# Nanobody design against ribosomal protein eL18

The target is the archaeal large ribosomal subunit protein eL18: MAKNNPNLVRLIEALKKASHENGAPIWRDIADGLEKPSSRWAEVNLGELERIVEEGETVVIPGKLLGGGNITKAVTVASYRCSGEAKRKLEGAGGRAITLLDLLGSNPTGTEVRVMR

The starting nanobody, numbered sequentially along its chain: QVQLQESGGGLVQAGGSLRLSCAASEHIRGINAMGWFRQAPGKEREFVAAIALIGGDTYYADSVKGRFTISRDNAKRTQYLQMSSLKPEDTAVYYCAASRVPNVDKFENNVNYWGQGTQVTVSS

Structure prediction before any mutation:
């Protein structure tokens, strides 16, 4: 399977390396998810987040954060892609949409992070 | 109880610089942003600056933009406020603060923990 996006390839490699170096299987799990064809990536709507997460949690999505539903809880979400509507709603509720590399750089062991698909 | 300890306050001449530090005594579960407020005598406490713990986004009050810089060392659980081009109007007690809310634009109204404060005095 060949990925034509060099930035995605570098991200996947960084996640696998970090998983090994930090003893943190979460990063390998995310990398494996992104190696799938993009049609098979996780797609998580804000309404799903609202039902599952608690205020102040950090969530990682190996795929896309989408703007469906409402969000009232202030959570941090790292994803590969984030729709403009999802970003606006999440930030309006006091949350943040960040990149996977931002999360990796700040929390390399992946502790206290929830994976959503 | 969370303990936030400020340091670095003191007396400085106008135009000078000072660096404040704030350390947490231990890991604080669920904290996503840190920041500073100040209160001058006879005035209400006002927001100064905030920084997100993940990604490092910052947000500043208009009165300090370009003069103050907030930063964080996550390994030391310490945040810093570098103050430059100080004016007598910056004289205040400076308070460290922490929030569960990660969006720094919302920090001002969402503080969960306060420090005890450190005095900064800027003489003319």

Every structure and binding outcome here was predicted by computer, and none was measured.

## Design 1: Val101→Ala

The first swap shortened Val101 in the nanobody's CDR3 loop. The starting design had no reliable position on the target, so the valine had no known partners.

Alanine was predicted to impair binding. The variant also lacked a dependable pose, leaving no contacts to explain the difference. The starting sequence remained the running best.

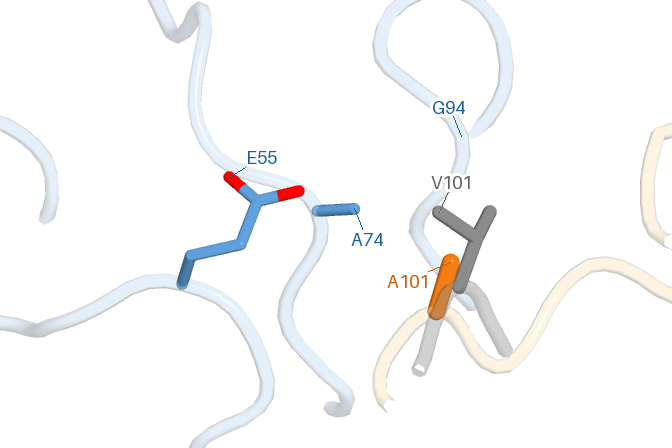
Val101→Ala near target Glu55, Ala74 and Gly94, with the old side chain in gray, the new one in orange and target residues in blue. Throughout, dashed lines are the polar contacts of just the one model drawn; the text goes by what most predictions agree on, which may be fewer bonds.

## Design 2: Asn32→Asp and Arg100→Tyr

These swaps added a negative charge in CDR1 and replaced a positive one in CDR3 with an aromatic ring. Neither original residue had contacts that could be trusted.

The pair was predicted to impair binding and was dropped. With the nanobody's placement still uncertain, no structural reason could be given.

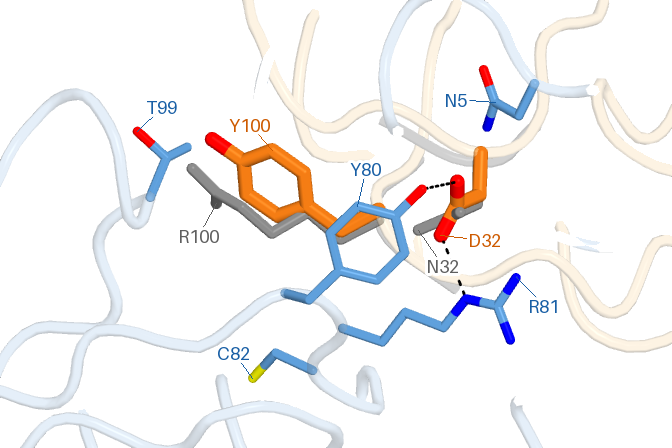
Asn32→Asp and Arg100→Tyr, with the old binder overlaid on the new pose, near target Asn5, Tyr80, Arg81, Cys82 and Thr99.

## Design 3: Val104→Pro

Proline replaced Val104 in CDR3, another residue of the starting design with no established partner.

This swap was predicted to improve binding greatly, and it became the running best. The nanobody now settled into a credible pose, with CDR3 against the target's Gly94 loop and CDR2 against its Arg96. Yet Pro104 itself only grazed Arg96. Because proline's ring restricts the backbone, the likely benefit was a loop shape that presented the neighboring residues to the target.

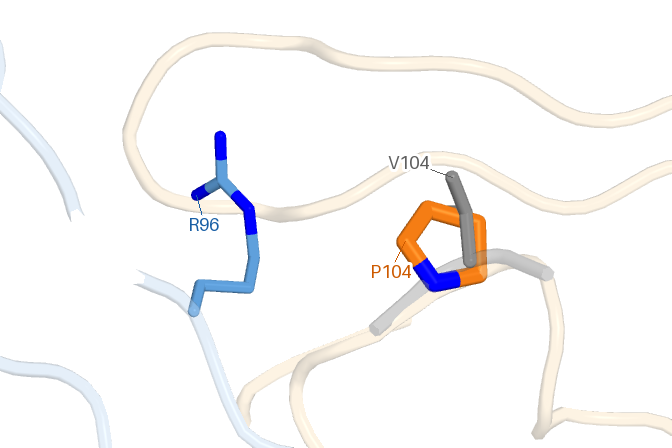
Val104→Pro beside target Arg96.

## Design 4: Asn103→Gln

This swap lengthened a CDR3 side chain by one carbon while keeping its amide. Asn103 had hydrogen-bonded to the backbone of target Glu91. It also lay against target Gly94, and the two shared a backbone-to-backbone hydrogen bond.

Despite the similar chemistry, glutamine was predicted to impair binding severely and was discarded. The pose became unreliable. A backbone partner has little freedom to move, so the longer side chain may have been unable to meet Glu91 while the loop stayed seated on Gly94.

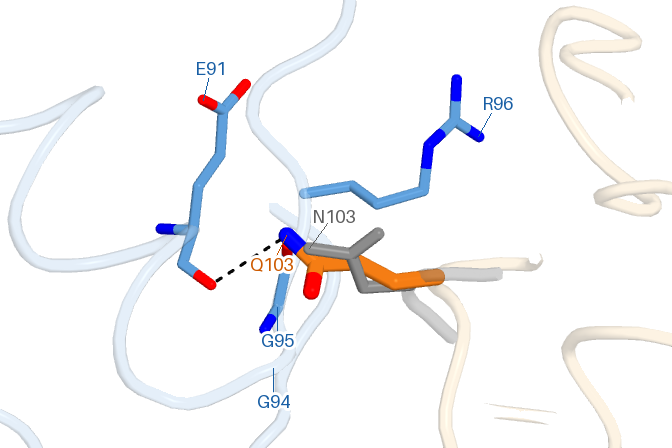
Asn103→Gln with target Glu91, Gly94, Gly95 and Arg96.

## Design 5: Arg100→Lys and Asn103→Asp

Both swaps in CDR3 were conservative. Arg100 had only brushed target Gly56, whereas Asn103 held the hydrogen bonds to target Glu91 and Gly94.

Together they were predicted to impair binding sharply, so the running best stood. No convincing pose remained. Aspartate has asparagine's shape but lacks its side-chain hydrogen-bond donor, which would matter if the partner on Glu91 was the backbone carbonyl. The lysine could also have contributed.

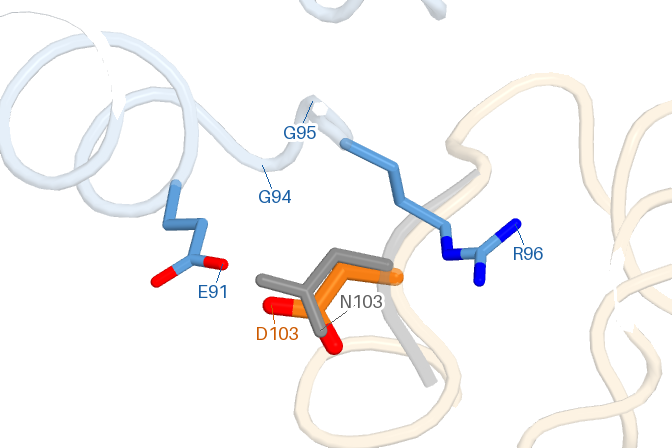
Asn103→Asp with target Glu91, Gly94, Gly95 and Arg96.

## Design 6: Val101→Pro

Here another proline went into CDR3, directly before Pro102. In the running best, Val101 rested against target Ala74 and Gly94.

The swap was predicted to impair binding heavily and was not kept. The nanobody lost its defined position. Consecutive prolines leave a backbone few options, and this pair may have bent the loop away from the shape that fitted the target.

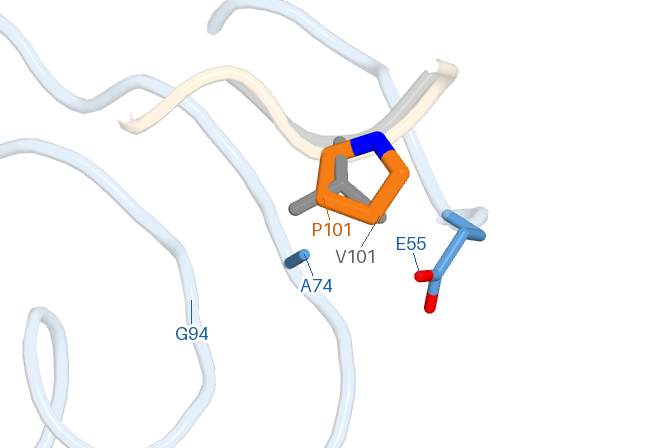
Val101→Pro near target Glu55, Ala74 and Gly94.

## Design 7: Val101→Tyr

The same valine, with its contacts to target Ala74 and Gly94, was exchanged for a large aromatic residue.

Tyrosine was predicted to impair binding, though less drastically than proline, and the running best was unchanged. Tyr101 kept the Ala74 contact and gained a hydrogen bond to target Glu55. However, it no longer touched Gly94, and the nanobody's Asn103 lost its bond to the Glu91 backbone. The bulky ring probably shifted the loop, costing more than the new bond repaid.

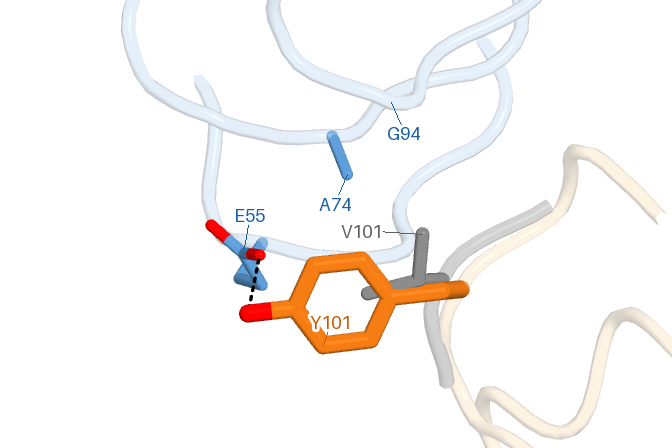
Val101→Tyr near target Glu55, Ala74 and Gly94.

## Design 8: Arg29→Met and Ala52→Val

Arg29 in CDR1 had lain against target Glu112 and formed a salt bridge with it. Ala52 in CDR2 had sat against target Arg96. The swaps removed the charge from the first and enlarged the second.

The combination was predicted to impair binding badly and was set aside. It gave no trustworthy pose. Methionine could not preserve the salt bridge, and branched valine may have crowded Arg96, but the two effects could not be separated.

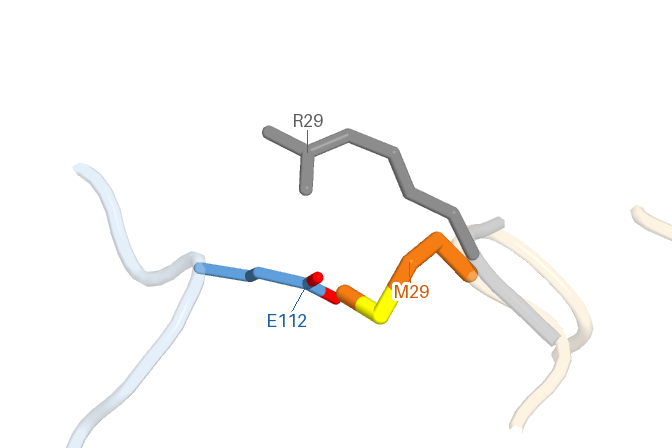
Arg29→Met beside target Glu112, with the variant overlaid on the earlier design's pose.

## Design 9: Gly30→Arg and Val101→Ala

Gly30 in CDR1, which had made only glancing contact with target Gly56, received a long, positive side chain. Val101, against target Ala74 and Gly94, was trimmed to alanine.

This pair was predicted to improve binding, and both swaps entered the running best. Arg30 formed a salt bridge with target Glu54 and lay against Gly56, a natural match for a loop rich in glutamates. Ala101 only lightly touched target Glu55, Ala74 and Gly94. Nearby, the nanobody's Pro102 gained contact with target Thr76, and its Lys106 with target Gly92.

The smaller residue may have let CDR3 settle closer. Still, the same alanine swap had fared poorly in design 1, without Pro104 or Arg30, so neither swap could claim the gain alone.

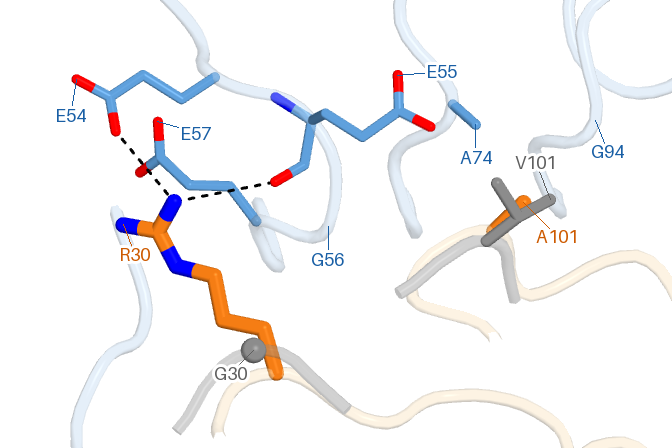
Gly30→Arg and Val101→Ala with target Glu54, Glu55, Gly56, Glu57, Ala74 and Gly94.

## Design 10: Asn32→Tyr and Pro102→Ser

Asn32 in CDR1 had hydrogen-bonded to the backbone of target Gly56. Pro102 in CDR3 had nestled among target Ala74, Val75, Thr76, Gly94, Gly95 and Arg96.

Replacing both was predicted to impair binding profoundly, and neither swap was retained. The pose was no longer dependable. Tyrosine was probably too long to reproduce asparagine's bond, while serine gave up proline's rigidity and nonpolar surface. Either might have been enough.

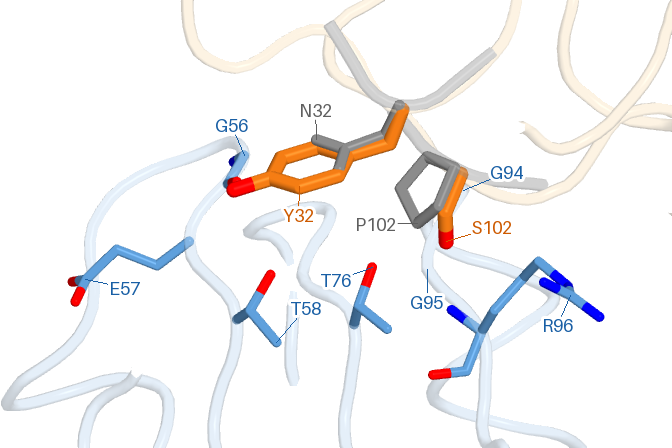
Asn32→Tyr and Pro102→Ser, overlaid on the earlier design's pose, near target Gly56, Thr76, Gly94, Gly95 and Arg96.

## Design 11: Pro102→Val

This time Pro102 changed alone, to a nonpolar residue of similar size. Its ring had bridged the target's Ala74–Thr76 and Gly94–Arg96 segments.

Valine was predicted to impair binding by a wide margin, so proline stayed. Val102 kept most of the old partners, trading target Gly94 for Gly56, but the wider interface shifted. On the nanobody, Arg30 came off target Gly56, Ala52 came off Arg96, and Asn103 lost its bond to Glu91. New hydrogen bonds from nanobody His27 to target Glu112 and from nanobody Asn74 to the backbone of target Ser106 did not compensate.

Nonpolar bulk alone thus seemed insufficient. Proline probably also set the loop's geometry, which neither valine nor serine could do.

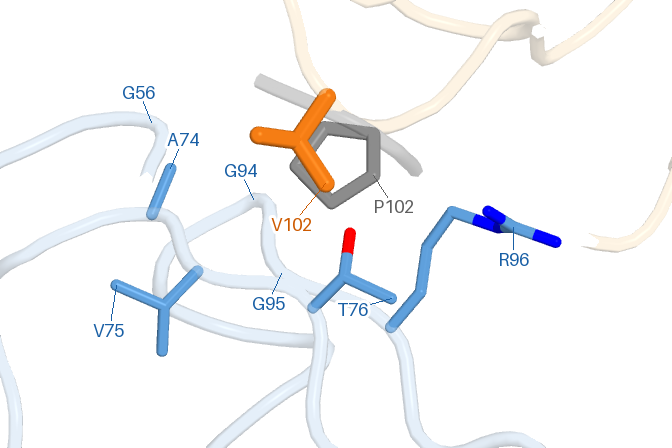
Pro102→Val among target Gly56, Ala74, Val75, Thr76, Gly94, Gly95 and Arg96.

## Design 12: Ala52→Ser and Ile54→Trp

Both swaps fell in CDR2. Ala52 had rested on target Arg96, while Ile54 had hydrogen-bonded to that arginine through its backbone and touched target Ser106.

The pair was predicted to impair binding severely and went no further. No reliable placement emerged. Tryptophan may have been too large for the loop to stay near Arg96, although the added hydroxyl at position 52 could share the blame.

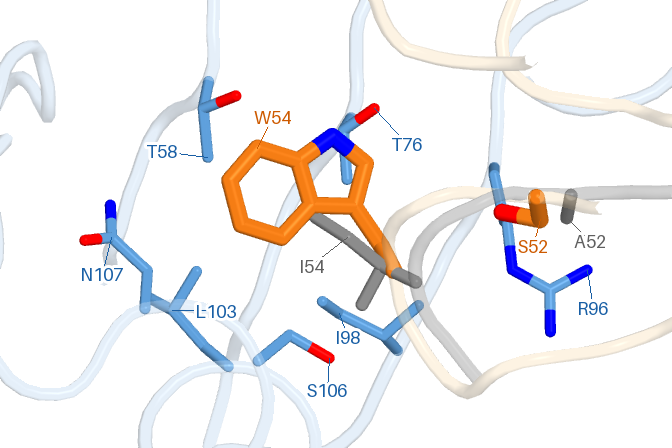
Ala52→Ser and Ile54→Trp near target Thr76, Arg96, Ile98, Leu103 and Ser106.

## Design 13: Ile54→Leu and Asn103→Gly

Ile54, next to target Arg96 and Ser106, became its isomer leucine. Asn103, bonded to target Glu91 and Gly94, lost its side chain entirely.

A steep impairment of binding was predicted, leaving the running best in place. The pose was again uncertain. Glycine could not supply a side-chain bond to Glu91 and probably loosened CDR3. That could account for the result, so the effect of leucine remained unknown.

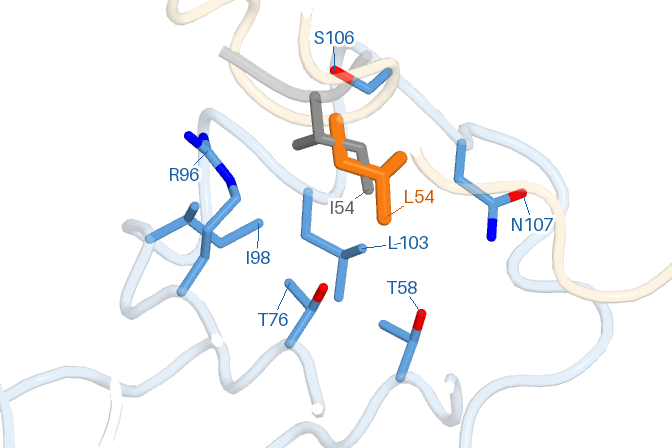
Ile54→Leu near target Thr76, Arg96, Ile98, Leu103 and Ser106.

## Design 14: Gly55→Asn and Asp57→Tyr

In CDR2, Gly55 had made only faint contact with target Arg96. Asp57 had pressed against the same arginine and formed a salt bridge with it.

The two swaps were predicted to improve binding and were carried into the running best. Asn55 hydrogen-bonded to both Arg96 and Asp102 of the target and also lay against Asp102. Tyr57 merely skimmed Arg96, and the salt bridge was gone.

An amide can both accept and donate hydrogen bonds, which suits a site between a basic and an acidic residue. That made Asn55 a plausible source of the gain, but neither swap was tested alone.

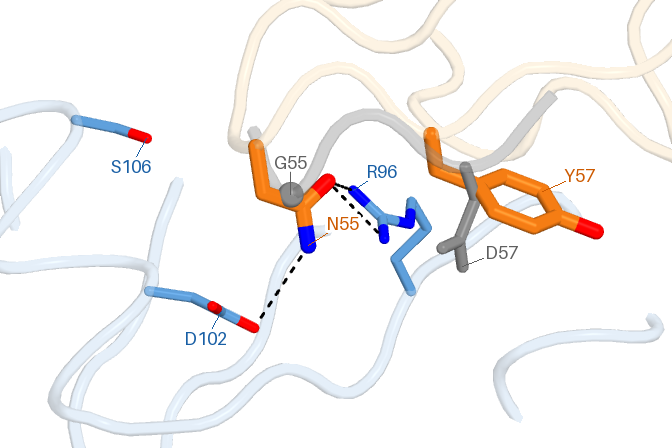
Gly55→Asn and Asp57→Tyr with target Arg96, Asp102 and Ser106.

## Design 15: Ile54→Val and Asn103→Gln

Ile54 was shortened and Asn103 lengthened. The isoleucine had been touching target Ile98 and Ser106, with its backbone bonded to Arg96. The asparagine still held target Glu91 and Gly94.

These swaps were predicted to impair binding greatly and were not adopted. The variant had no dependable pose. Glutamine alone had done the same in design 4, so the result said little about valine.

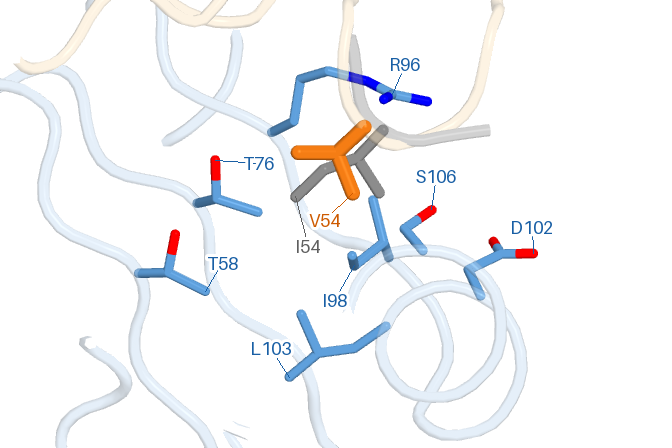
Ile54→Val, overlaid on the earlier design's pose, near target Arg96, Ile98, Asp102, Leu103 and Ser106.

## The overall best

Design 14 was the overall best, carrying Gly30→Arg, Gly55→Asn, Asp57→Tyr, Val101→Ala and Val104→Pro. It was predicted to bind far better than the starting nanobody, with a confidently modelled interface.

Its sequence: QVQLQESGGGLVQAGGSLRLSCAASEHIRRINAMGWFRQAPGKEREFVAAIALINGYTYYADSVKGRFTISRDNAKRTQYLQMSSLKPEDTAVYYCAASRAPNPDKFENNVNYWGQGTQVTVSS

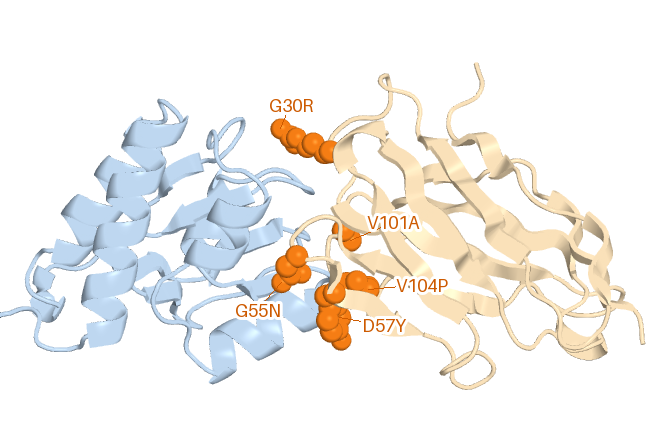
The final complex, with the target in pale blue, the nanobody in pale orange and side chains that differ from the start as orange spheres.

## What eL18 wants from a binder

The predictions favor a precisely shaped CDR3 against the target's Ala74–Thr76 and Glu91–Arg96 segments. On the nanobody, that means proline at 102 for close packing, asparagine at 103 for bonds to the backbone of target Glu91 and Gly94, and proline at 104, probably to hold the loop's shape. A small residue suits position 101, with Lys106 lying against target Gly92 and Gly94.

In CDR2, they favor a small Ala52 against target Arg96, a nonpolar Ile54 against target Ile98 and Ser106, and an amide at 55 linking target Arg96 and Asp102. The salt bridge from position 57 appeared dispensable alongside Asn55. In CDR1, they favor Arg30 and Asn32 facing the target's acidic loop. In the final model, these bonded to the backbone of Glu55 and Gly56 respectively, and Arg30 no longer showed its salt bridge to Glu54.

The predictions argue most clearly against replacing the nanobody's Pro102 or Asn103, even with similar residues, and against proline or a bulky ring at 101. Changes at 29, 32, 52 and 54 also fared poorly, but only in pairs, so the case for preserving those residues is less certain.